Nanobody mutations against DNA polymerase III subunit chi

The target was DNA polymerase III subunit chi from Gammaproteobacteria: MTRIDFYLLSSKHANASERTACRLAEKAYNLRHAIYIHTGSQQRTAQMDNLLWTFRDGSFIPHQMHGQDESHNSPVIIGHQTSPDEELTTHHQLLINLDQTVPSFFSRFERVAEIVSADEQQRQAARERFRFYRERGYELETHELAG

The starting nanobody, numbered sequentially along the chain rather than by an antibody scheme: QVQLVESGGGLVQAGDSLRLSCAASGRTSSMEVDGWFRQALGKEREFVAVITDNGRKTYYTDSVKGRFTISRDNAKNTVYLQMNSLKPEDTAVYYCARKEVRYRRSNGRFDPSDYWGQGTQVTVSS

This is the structural model for those sequences.
Amino acid sequence: MTRIDFYLLSSKHANASERTACRLAEKAYNLRHAIYIHTGSQQRTAQMDNLLWTFRDGSFIPHQMHGQDESHNSPVIIGHQTSPDEELTTHHQLLINLDQTVPSFFSRFERVAEIVSADEQQRQAARERFRFYRERGYELETHELAG
Amino acid sequence: QVQLVESGGGLVQAGDSLRLSCAASGRTSSMEVDGWFRQALGKEREFVAVITDNGRKTYYTDSVKGRFTISRDNAKNTVYLQMNSLKPEDTAVYYCARKEVRYRRSNGRFDPSDYWGQGTQVTVSS
């Protein structure tokens, strides 16, 4: 059953959520996990694609945007798809959610990391996502990060 | 096993150009990402540029955009870094790197292999 981890950020820096997603992806990559980062929009997908190369000196994490190549060969895939029929048959270990809603395909993953910015409106959306998981009996854990 | 050998470094003056080469031997058919990193004295190694396995996508750190160009000659298994309009701040040891990744269906995990060159010094005098 999918395990859910909420990451509550205290930083209000403009890209704190995106940088946190990069750090989580790096940790999971070092464990040889396959990671999908869900962004919610094409613009945010492109921003994450660039940021994963540059977020930390010495970073060298192979990644690609979903749909850019005919195969999903990279350990980290970044996308914004909303269709439940889109398959990532190799990427089922970690979903990192940067969107405001729960992706319909979340249960295909062993673990979901829910990133919550310090913005009050985004925190309200995160409370709805937390309720969604809790009402369905998923195991939940909350982590407070400086950002 | 893959071995990476850099060449083309040297001492130049600000405004000059250099072209670095990274020749690879023992290439596999695995997924590949090639890149250039640099390390200035007393600093951490930093990302400079990366090129995907078929040359279709390139990425650069902000301080080199518009001045540096990464390219790949697949027939020679060689990656290049063209460095134009060099500045004293570009002084560093430049390392090429390759990351190959294999998917292991038996355990559902990706197995990366990292290869680094020994580095080539670039010194830009004012």

All structures and binding outcomes here are computed predictions, and none was checked by experiment.

Where the nanobody's Met31 was changed to Asn in CDR1 and Pro112 to His in CDR3, predicted affinity climbed. Met31 had rested against the target's Asn73, whereas Asn31 hydrogen-bonded to that residue's backbone. His112 kept the proline's packing against the target's Tyr29 and Arg32 and added a hydrogen bond to the Tyr29 backbone. Either new bond may have helped. This mutant became the template, the best design so far and the basis for further mutations.

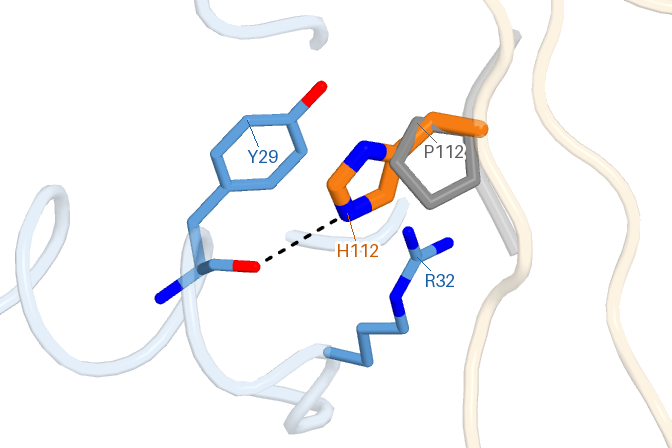
Pro112 to His beside the target's Tyr29 and Arg32, with the old side chain gray, the new one orange and target residues blue. These views use one predicted model apiece and draw its polar contacts as dashes; only those that persist from model to model count as bonds in the text.

Following Thr52 to Ser and Asp53 to Glu in CDR2, modelled binding was reduced. Thr52 had packed against the target's Trp53, and the binder's Asp53 had grazed the target's Gln64 and Asp69. Neither replacement held a steady contact. Losing threonine's methyl group plausibly removed support from the tryptophan, although the binder's Lys99 also lost its hydrogen bond to the target's Phe60 backbone. The template was kept.

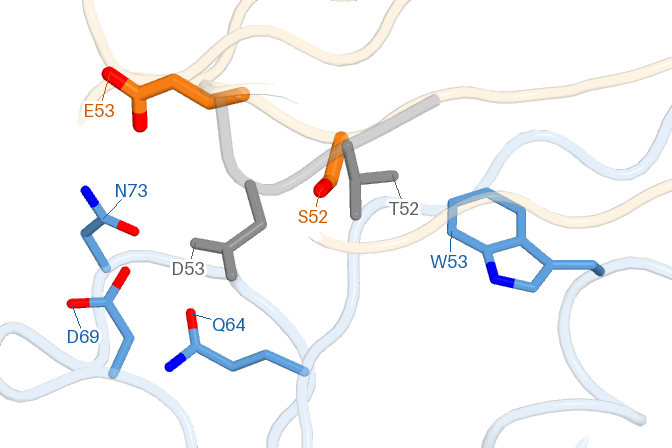
Thr52 to Ser and Asp53 to Glu near the target's Trp53, Gln64, Asp69 and Asn73.

Relative to the template, Arg109 to Asn with Phe110 to Val in CDR3 seemed to strongly disfavor predicted complex formation. Phe110 had lain against the target's Ala34, Asn73, Ser74, Pro75 and His91, but valine kept only the backbone hydrogen bond with the target's Arg32. Asn109 bonded to the target's Gln93, giving up arginine's contacts with Leu31, Arg32 and His33. Removing two large side chains probably left this patch poorly covered, and both mutations were dropped.

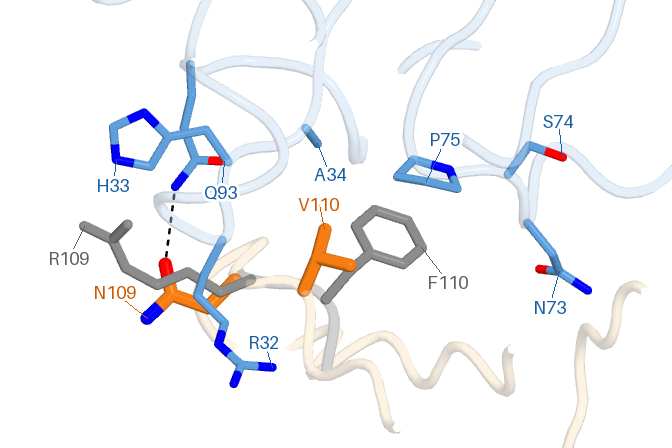
Arg109 to Asn and Phe110 to Val with the target's Arg32, Ala34, Asn73, Pro75 and Gln93.

In silico, the affinity of the CDR3 mutant with Tyr103 to Thr and Phe110 to Tyr declined relative to the template. Tyr103 had leaned on the target's Thr90, while the shorter threonine only brushed Asn73. Tyr110 retained most of phenylalanine's packing, losing the target's His91 but hydrogen-bonding to the Ser74 backbone. The added bond evidently could not offset the pair's costs, so the template stood.

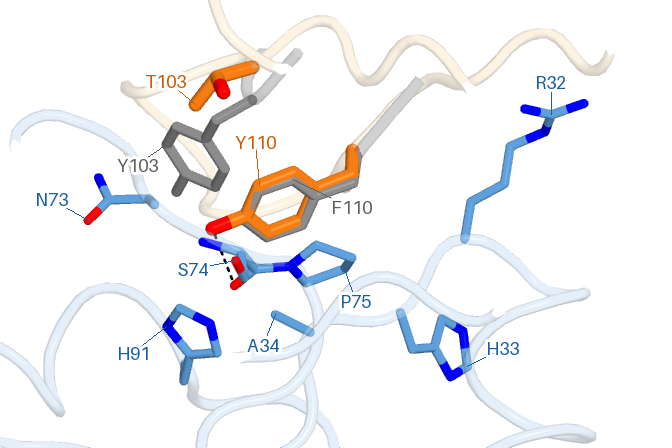
Tyr103 to Thr and Phe110 to Tyr with the target's Arg32, Ala34, Ser74 and His91.

Where Asp53 to Pro in CDR2 was combined with Phe110 to Trp in CDR3, computed affinity rose. Pro53 packed against the target's His72 and removed a negative charge near its Asp69, which now hydrogen-bonded to the binder's Asn54. Trp110 preserved the Arg32 backbone bond and covered the target's Ala34, Asn73, Ser74 and Pro75, though not His91. Relief of charge repulsion and a broader ring were both plausible contributors. This mutant became the template.

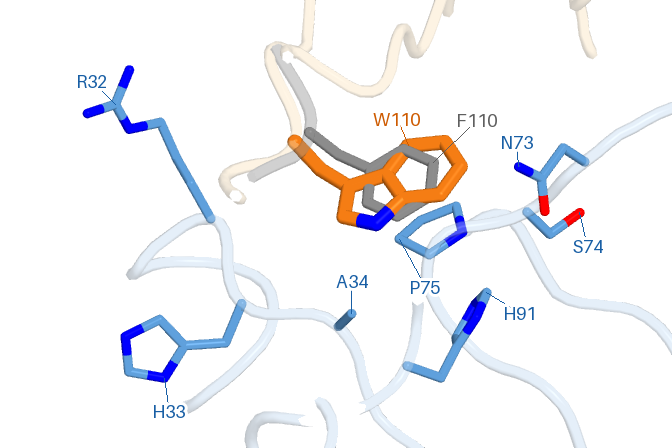
Phe110 to Trp among the target's Arg32, Ala34, Asn73, Ser74, Pro75 and His91.

Following Tyr59 to Asn in CDR2 and Tyr103 to Leu in CDR3, predicted binding weakened. Tyr59 had hydrogen-bonded to the target's Asp49 while packing against Asp49 and Trp53; asparagine reached only Trp53. Leu103 still met the target's Thr90. The clearer loss was thus at position 59, where a long aromatic with a hydroxyl seemed suited to spanning an acid and a ring. Neither mutation was retained.

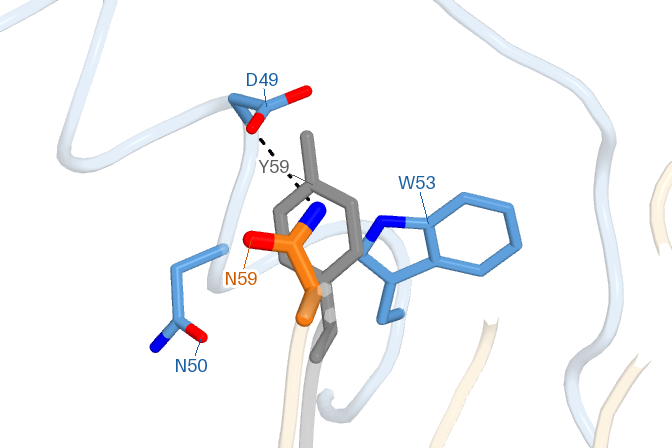
Tyr59 to Asn facing the target's Asp49, Asn50 and Trp53.

Compared with the template, Pro53 to Ser in CDR2 with His112 to Thr in CDR3 appeared to disfavor complex formation in the model. Ser53 hardly reached the target's His72, against which proline had packed. Thr112 made only glancing contact with the target's Tyr29, losing histidine's hydrogen bond and its packing against Arg32. The binder's Lys99 also stopped bonding to Tyr29. Both replacements probably offered too little surface, and the template was unchanged.

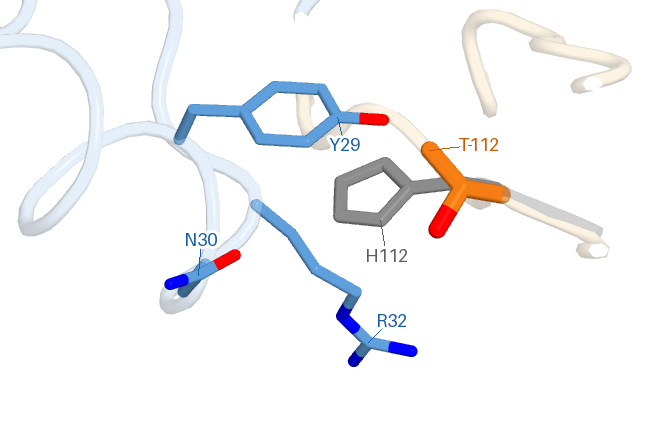
His112 to Thr near the target's Tyr29, Asn30 and Arg32.

In silico, the mutant with Asn54 to Ser in CDR2 and Ala97 to Leu in CDR3 improved on the template's affinity. The hydrogen bond from position 54 moved from the target's Asp69 to Glu70. Leu97 met the target's Phe60 as alanine had, but with more hydrocarbon, and the binder's Phe47 and Val50 now packed against that ring too. Phe47 also gained a backbone hydrogen bond to the target's Asp57. Tighter enclosure of Phe60 may have contributed, and both mutations were carried forward.

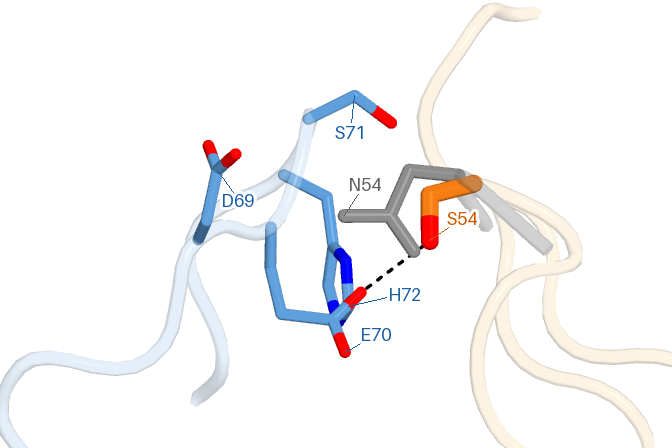
Asn54 to Ser beside the target's Asp69, Glu70, Ser71 and His72.

Where Thr52 was changed to Ala in CDR2 and Tyr103 to Phe in CDR3, predicted affinity fell sharply. Thr52 had by now only a faint contact with the target's Glu70, and alanine had nothing steady. Phe103 packed against the target's Thr90 just as tyrosine had. These small differences hardly explained so large a drop, although the binder's Ser54 and Phe47 lost their bonds to Glu70 and Asp57, perhaps through a shift in CDR2. The mutant was set aside.

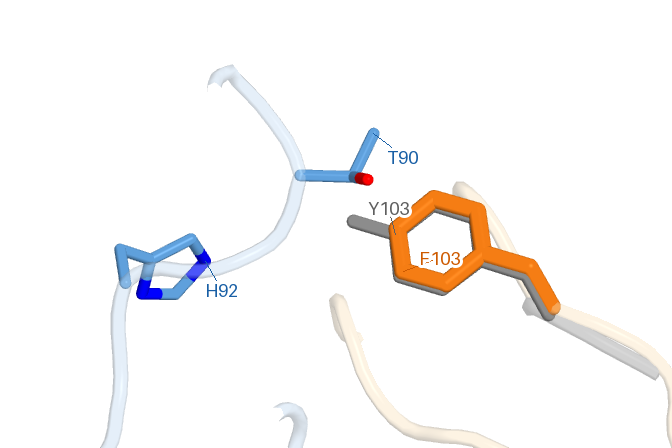
Tyr103 to Phe near the target's Thr90 and His92.

Following Asn31 to Ser in CDR1 and Arg109 to Tyr in CDR3, computed binding was reduced. Asn31 had packed against the target's His72 and bonded to the Asn73 backbone, while the shorter serine merely skimmed His72. Tyr109 kept arginine's packing against the target's Arg32 and His33 and added Gln93. The visible loss lay at position 31, though the missing arginine charge might also have mattered. The template stayed.

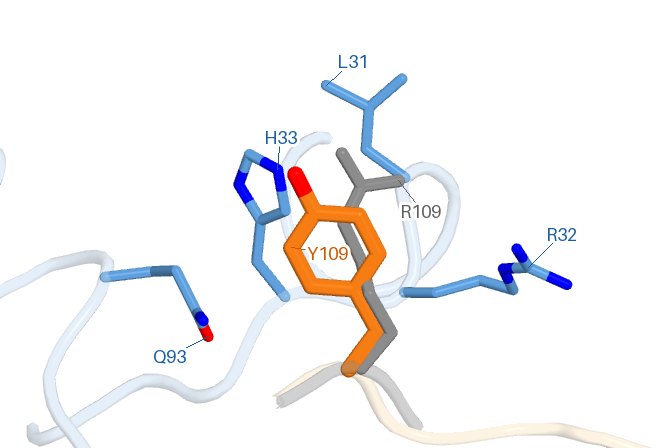
Arg109 to Tyr with the target's Leu31, Arg32, His33 and Gln93.

Relative to the template, Lys57 to Pro in CDR2 with Tyr103 to Asp in CDR3 was predicted to disfavor complex formation heavily. Proline gave up lysine's light contacts with the target's Asp49, Met65 and Gln68, and Asp103 only grazed Asn73 and the Thr90 that tyrosine had packed against. The binder's Ser54 and Tyr59 also lost their hydrogen bonds to Glu70 and Asp49, suggesting that proline might have distorted CDR2. Both mutations were discarded.

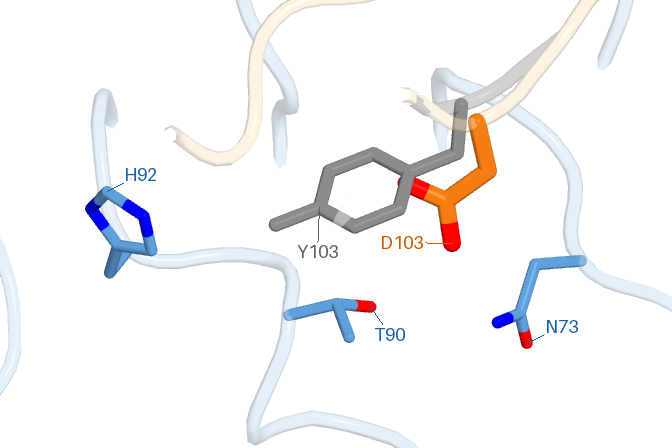
Tyr103 to Asp near the target's Asn73, Thr90 and His92.

In silico, the Val33 to Asp mutant, altered only in CDR1, showed better affinity than the template. Aspartate touched the same target residues as valine: Trp53, Phe60 and Pro62. A charge against such nonpolar neighbors is usually costly, and these contacts did not explain the gain. The benefit may have been indirect, since the framework's Phe37 gained packing against the target's Gly58, and Phe47 against Trp53, while the Phe47 bond to Asp57 now joined backbone to backbone. This mutant became the template.

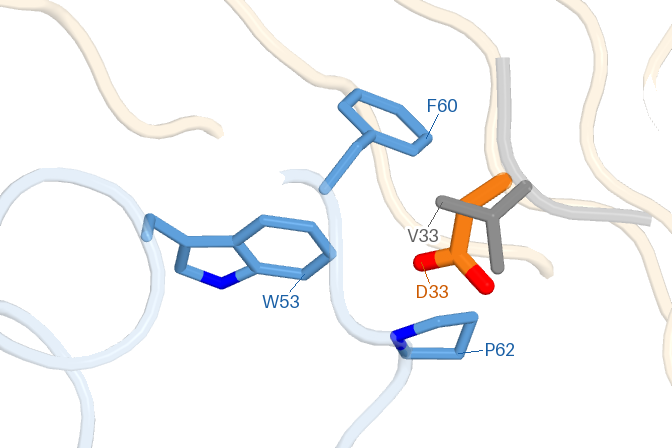
Val33 to Asp against the target's Trp53, Phe60 and Pro62.

Where Trp110 to Tyr and His112 to Ile were made in CDR3, modelled affinity slipped. Tyr110 covered the same target residues as tryptophan and bonded to the Ser74 backbone, but lost one of two hydrogen bonds to Arg32. Ile112 packed against the target's Tyr29 and Arg32 as histidine had. With such similar contacts the cause was unclear, though tyrosine's extra bond again came without a net gain. The template was retained.

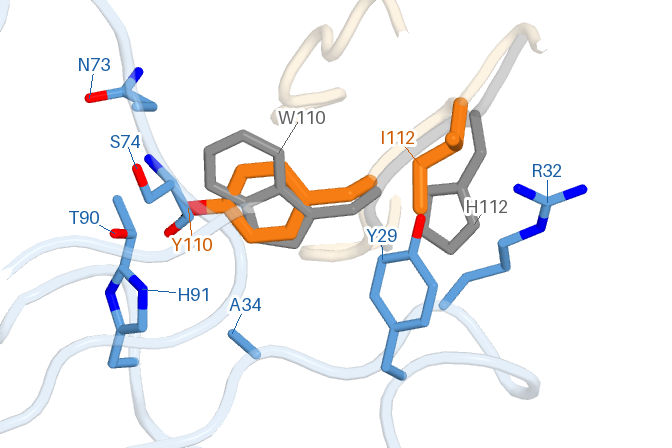
Trp110 to Tyr and His112 to Ile with the target's Tyr29, Arg32, Ala34 and Ser74.

Following Gly108 to Pro in CDR3, predicted binding was essentially unaltered. Glycine's backbone had hydrogen-bonded to the target's Gln93, whereas proline, which lacks an amide hydrogen, made only slight contact there. The binder's His112 meanwhile regained a bond to the target's Tyr29 backbone. The Gln93 bond therefore seemed dispensable or readily compensated, and the template kept its glycine.

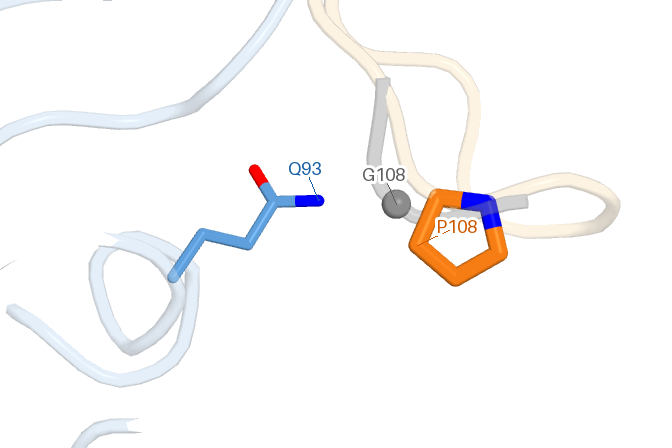
Gly108 to Pro beside the target's Gln93.

Against the template, Gly35 to Asp in CDR1 with Arg104 to Trp in CDR3 seemed to greatly disfavor computed complex formation. Trp104 removed a positive charge near the target's Arg32 but found no lasting contact. Asp35, like glycine, only brushed the target's Phe60, yet the binder's Asp33 lost its packing against Trp53 and Phe47 its bond to Asp57. A second acid close to Asp33 may have unsettled this largely nonpolar region. Neither mutation was kept.

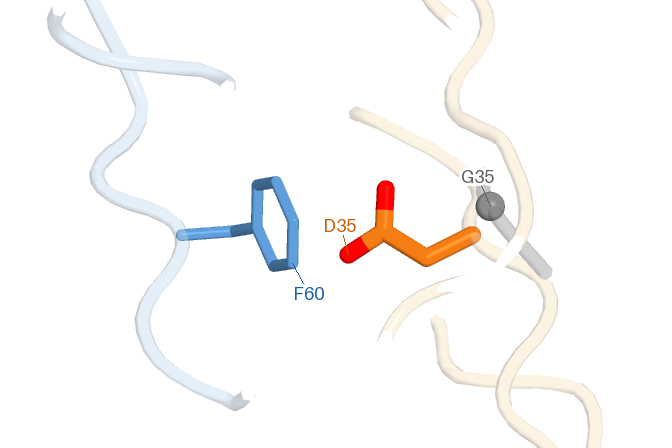
Gly35 to Asp near the target's Phe60.

In silico, the affinity of the CDR2 mutant with Val50 to Phe and Pro53 to Ser declined steeply from the template's. Phe50 met the target's Trp53 and Phe60 as valine had, but the binder's Asp33 lost contact with both, suggesting crowding by the larger ring. Ser53 again failed to reproduce proline's packing against the target's His72. The template remained in place.

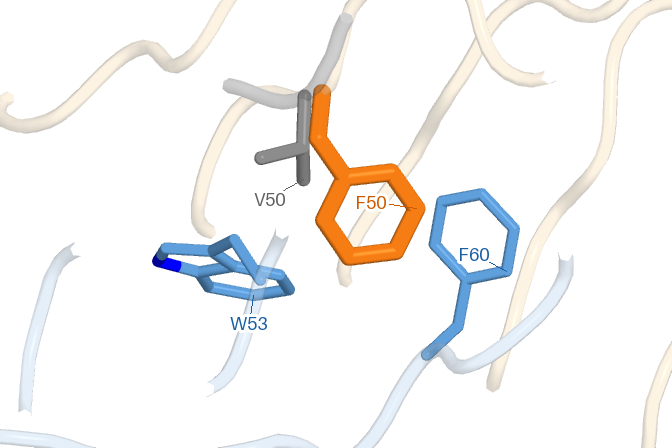
Val50 to Phe against the target's Trp53 and Phe60.

Where Arg56 to Val in CDR2 accompanied Trp110 to Val in CDR3, predicted affinity dropped markedly. Arg56 had formed a salt bridge and a hydrogen bond with the target's Asp69, and valine could supply neither. Val110 kept one Arg32 bond and touched the target's Ala34 and Pro75, but lost Asn73 and Ser74. The binder's Pro53 also left His72. Both mutations probably weakened the hold on this target loop, and they were dropped.

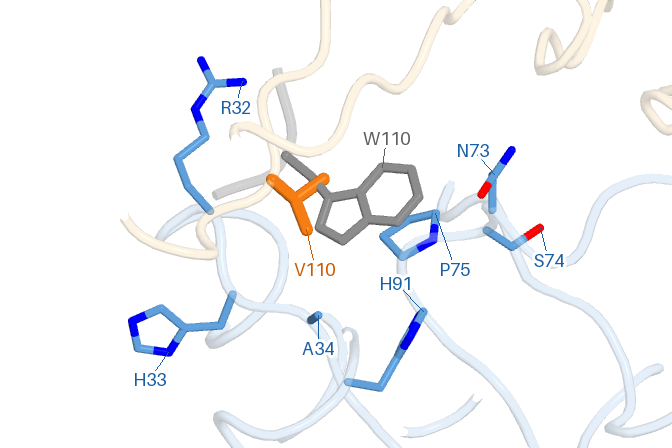
Trp110 to Val among the target's Arg32, Ala34, Asn73, Ser74 and Pro75.

The best design overall was the template reached with Val33 to Asp, which also carried Asn31, Pro53, Ser54, Leu97, Trp110 and His112. Its interface was modelled with confidence, and its predicted binding was far better than the starting nanobody's.

Its sequence was: QVQLVESGGGLVQAGDSLRLSCAASGRTSSNEDDGWFRQALGKEREFVAVITPSGRKTYYTDSVKGRFTISRDNAKNTVYLQMNSLKPEDTAVYYCLRKEVRYRRSNGRWDHSDYWGQGTQVTVSS

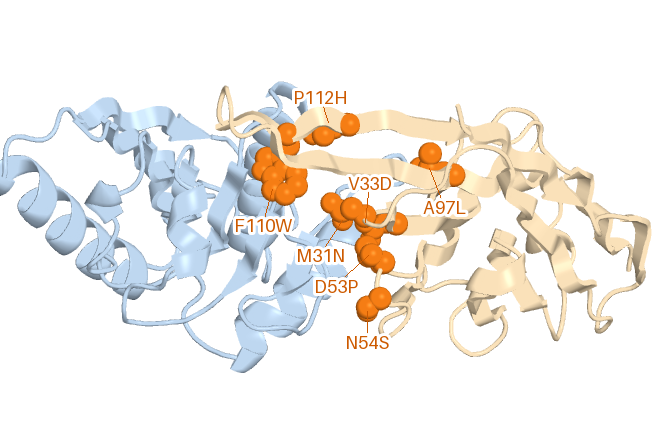
The whole final complex, with the target pale blue, the binder pale orange and side chains that differ from the start as orange spheres.

The predictions favored enclosing the target's Trp53, Phe60 and Pro62 with the binder's Phe37, Phe47, Val50, Leu97, Lys99 and Val101, alongside Tyr59, which also bonded to Asp49. Aspartate at 33 was the only gain traced to a single mutation, so other preferences remained inferences. At a second patch, the models favored a large aromatic at binder position 110, notably tryptophan, over the target's Ala34 and Asn73 to Pro75. The binder's Asp111 formed a salt bridge with Arg32, and His112 packed against Tyr29 and Arg32. Along the target loop from Gln68 to Asn73, they favored proline at binder position 53, hydrogen-bonding side chains at 31 and 54, and positive charge at 56 opposite Asp69.

Mutants predicted to bind worse included those with valine at 110, a bulky ring at 50, an acid at 35, proline at 57, or smaller side chains at 52, 59 or 112. So did every mutant replacing Arg109 or Tyr103, although Tyr103 had no steady contact in the final model. Each of these came with a second mutation, making them changes to avoid provisionally.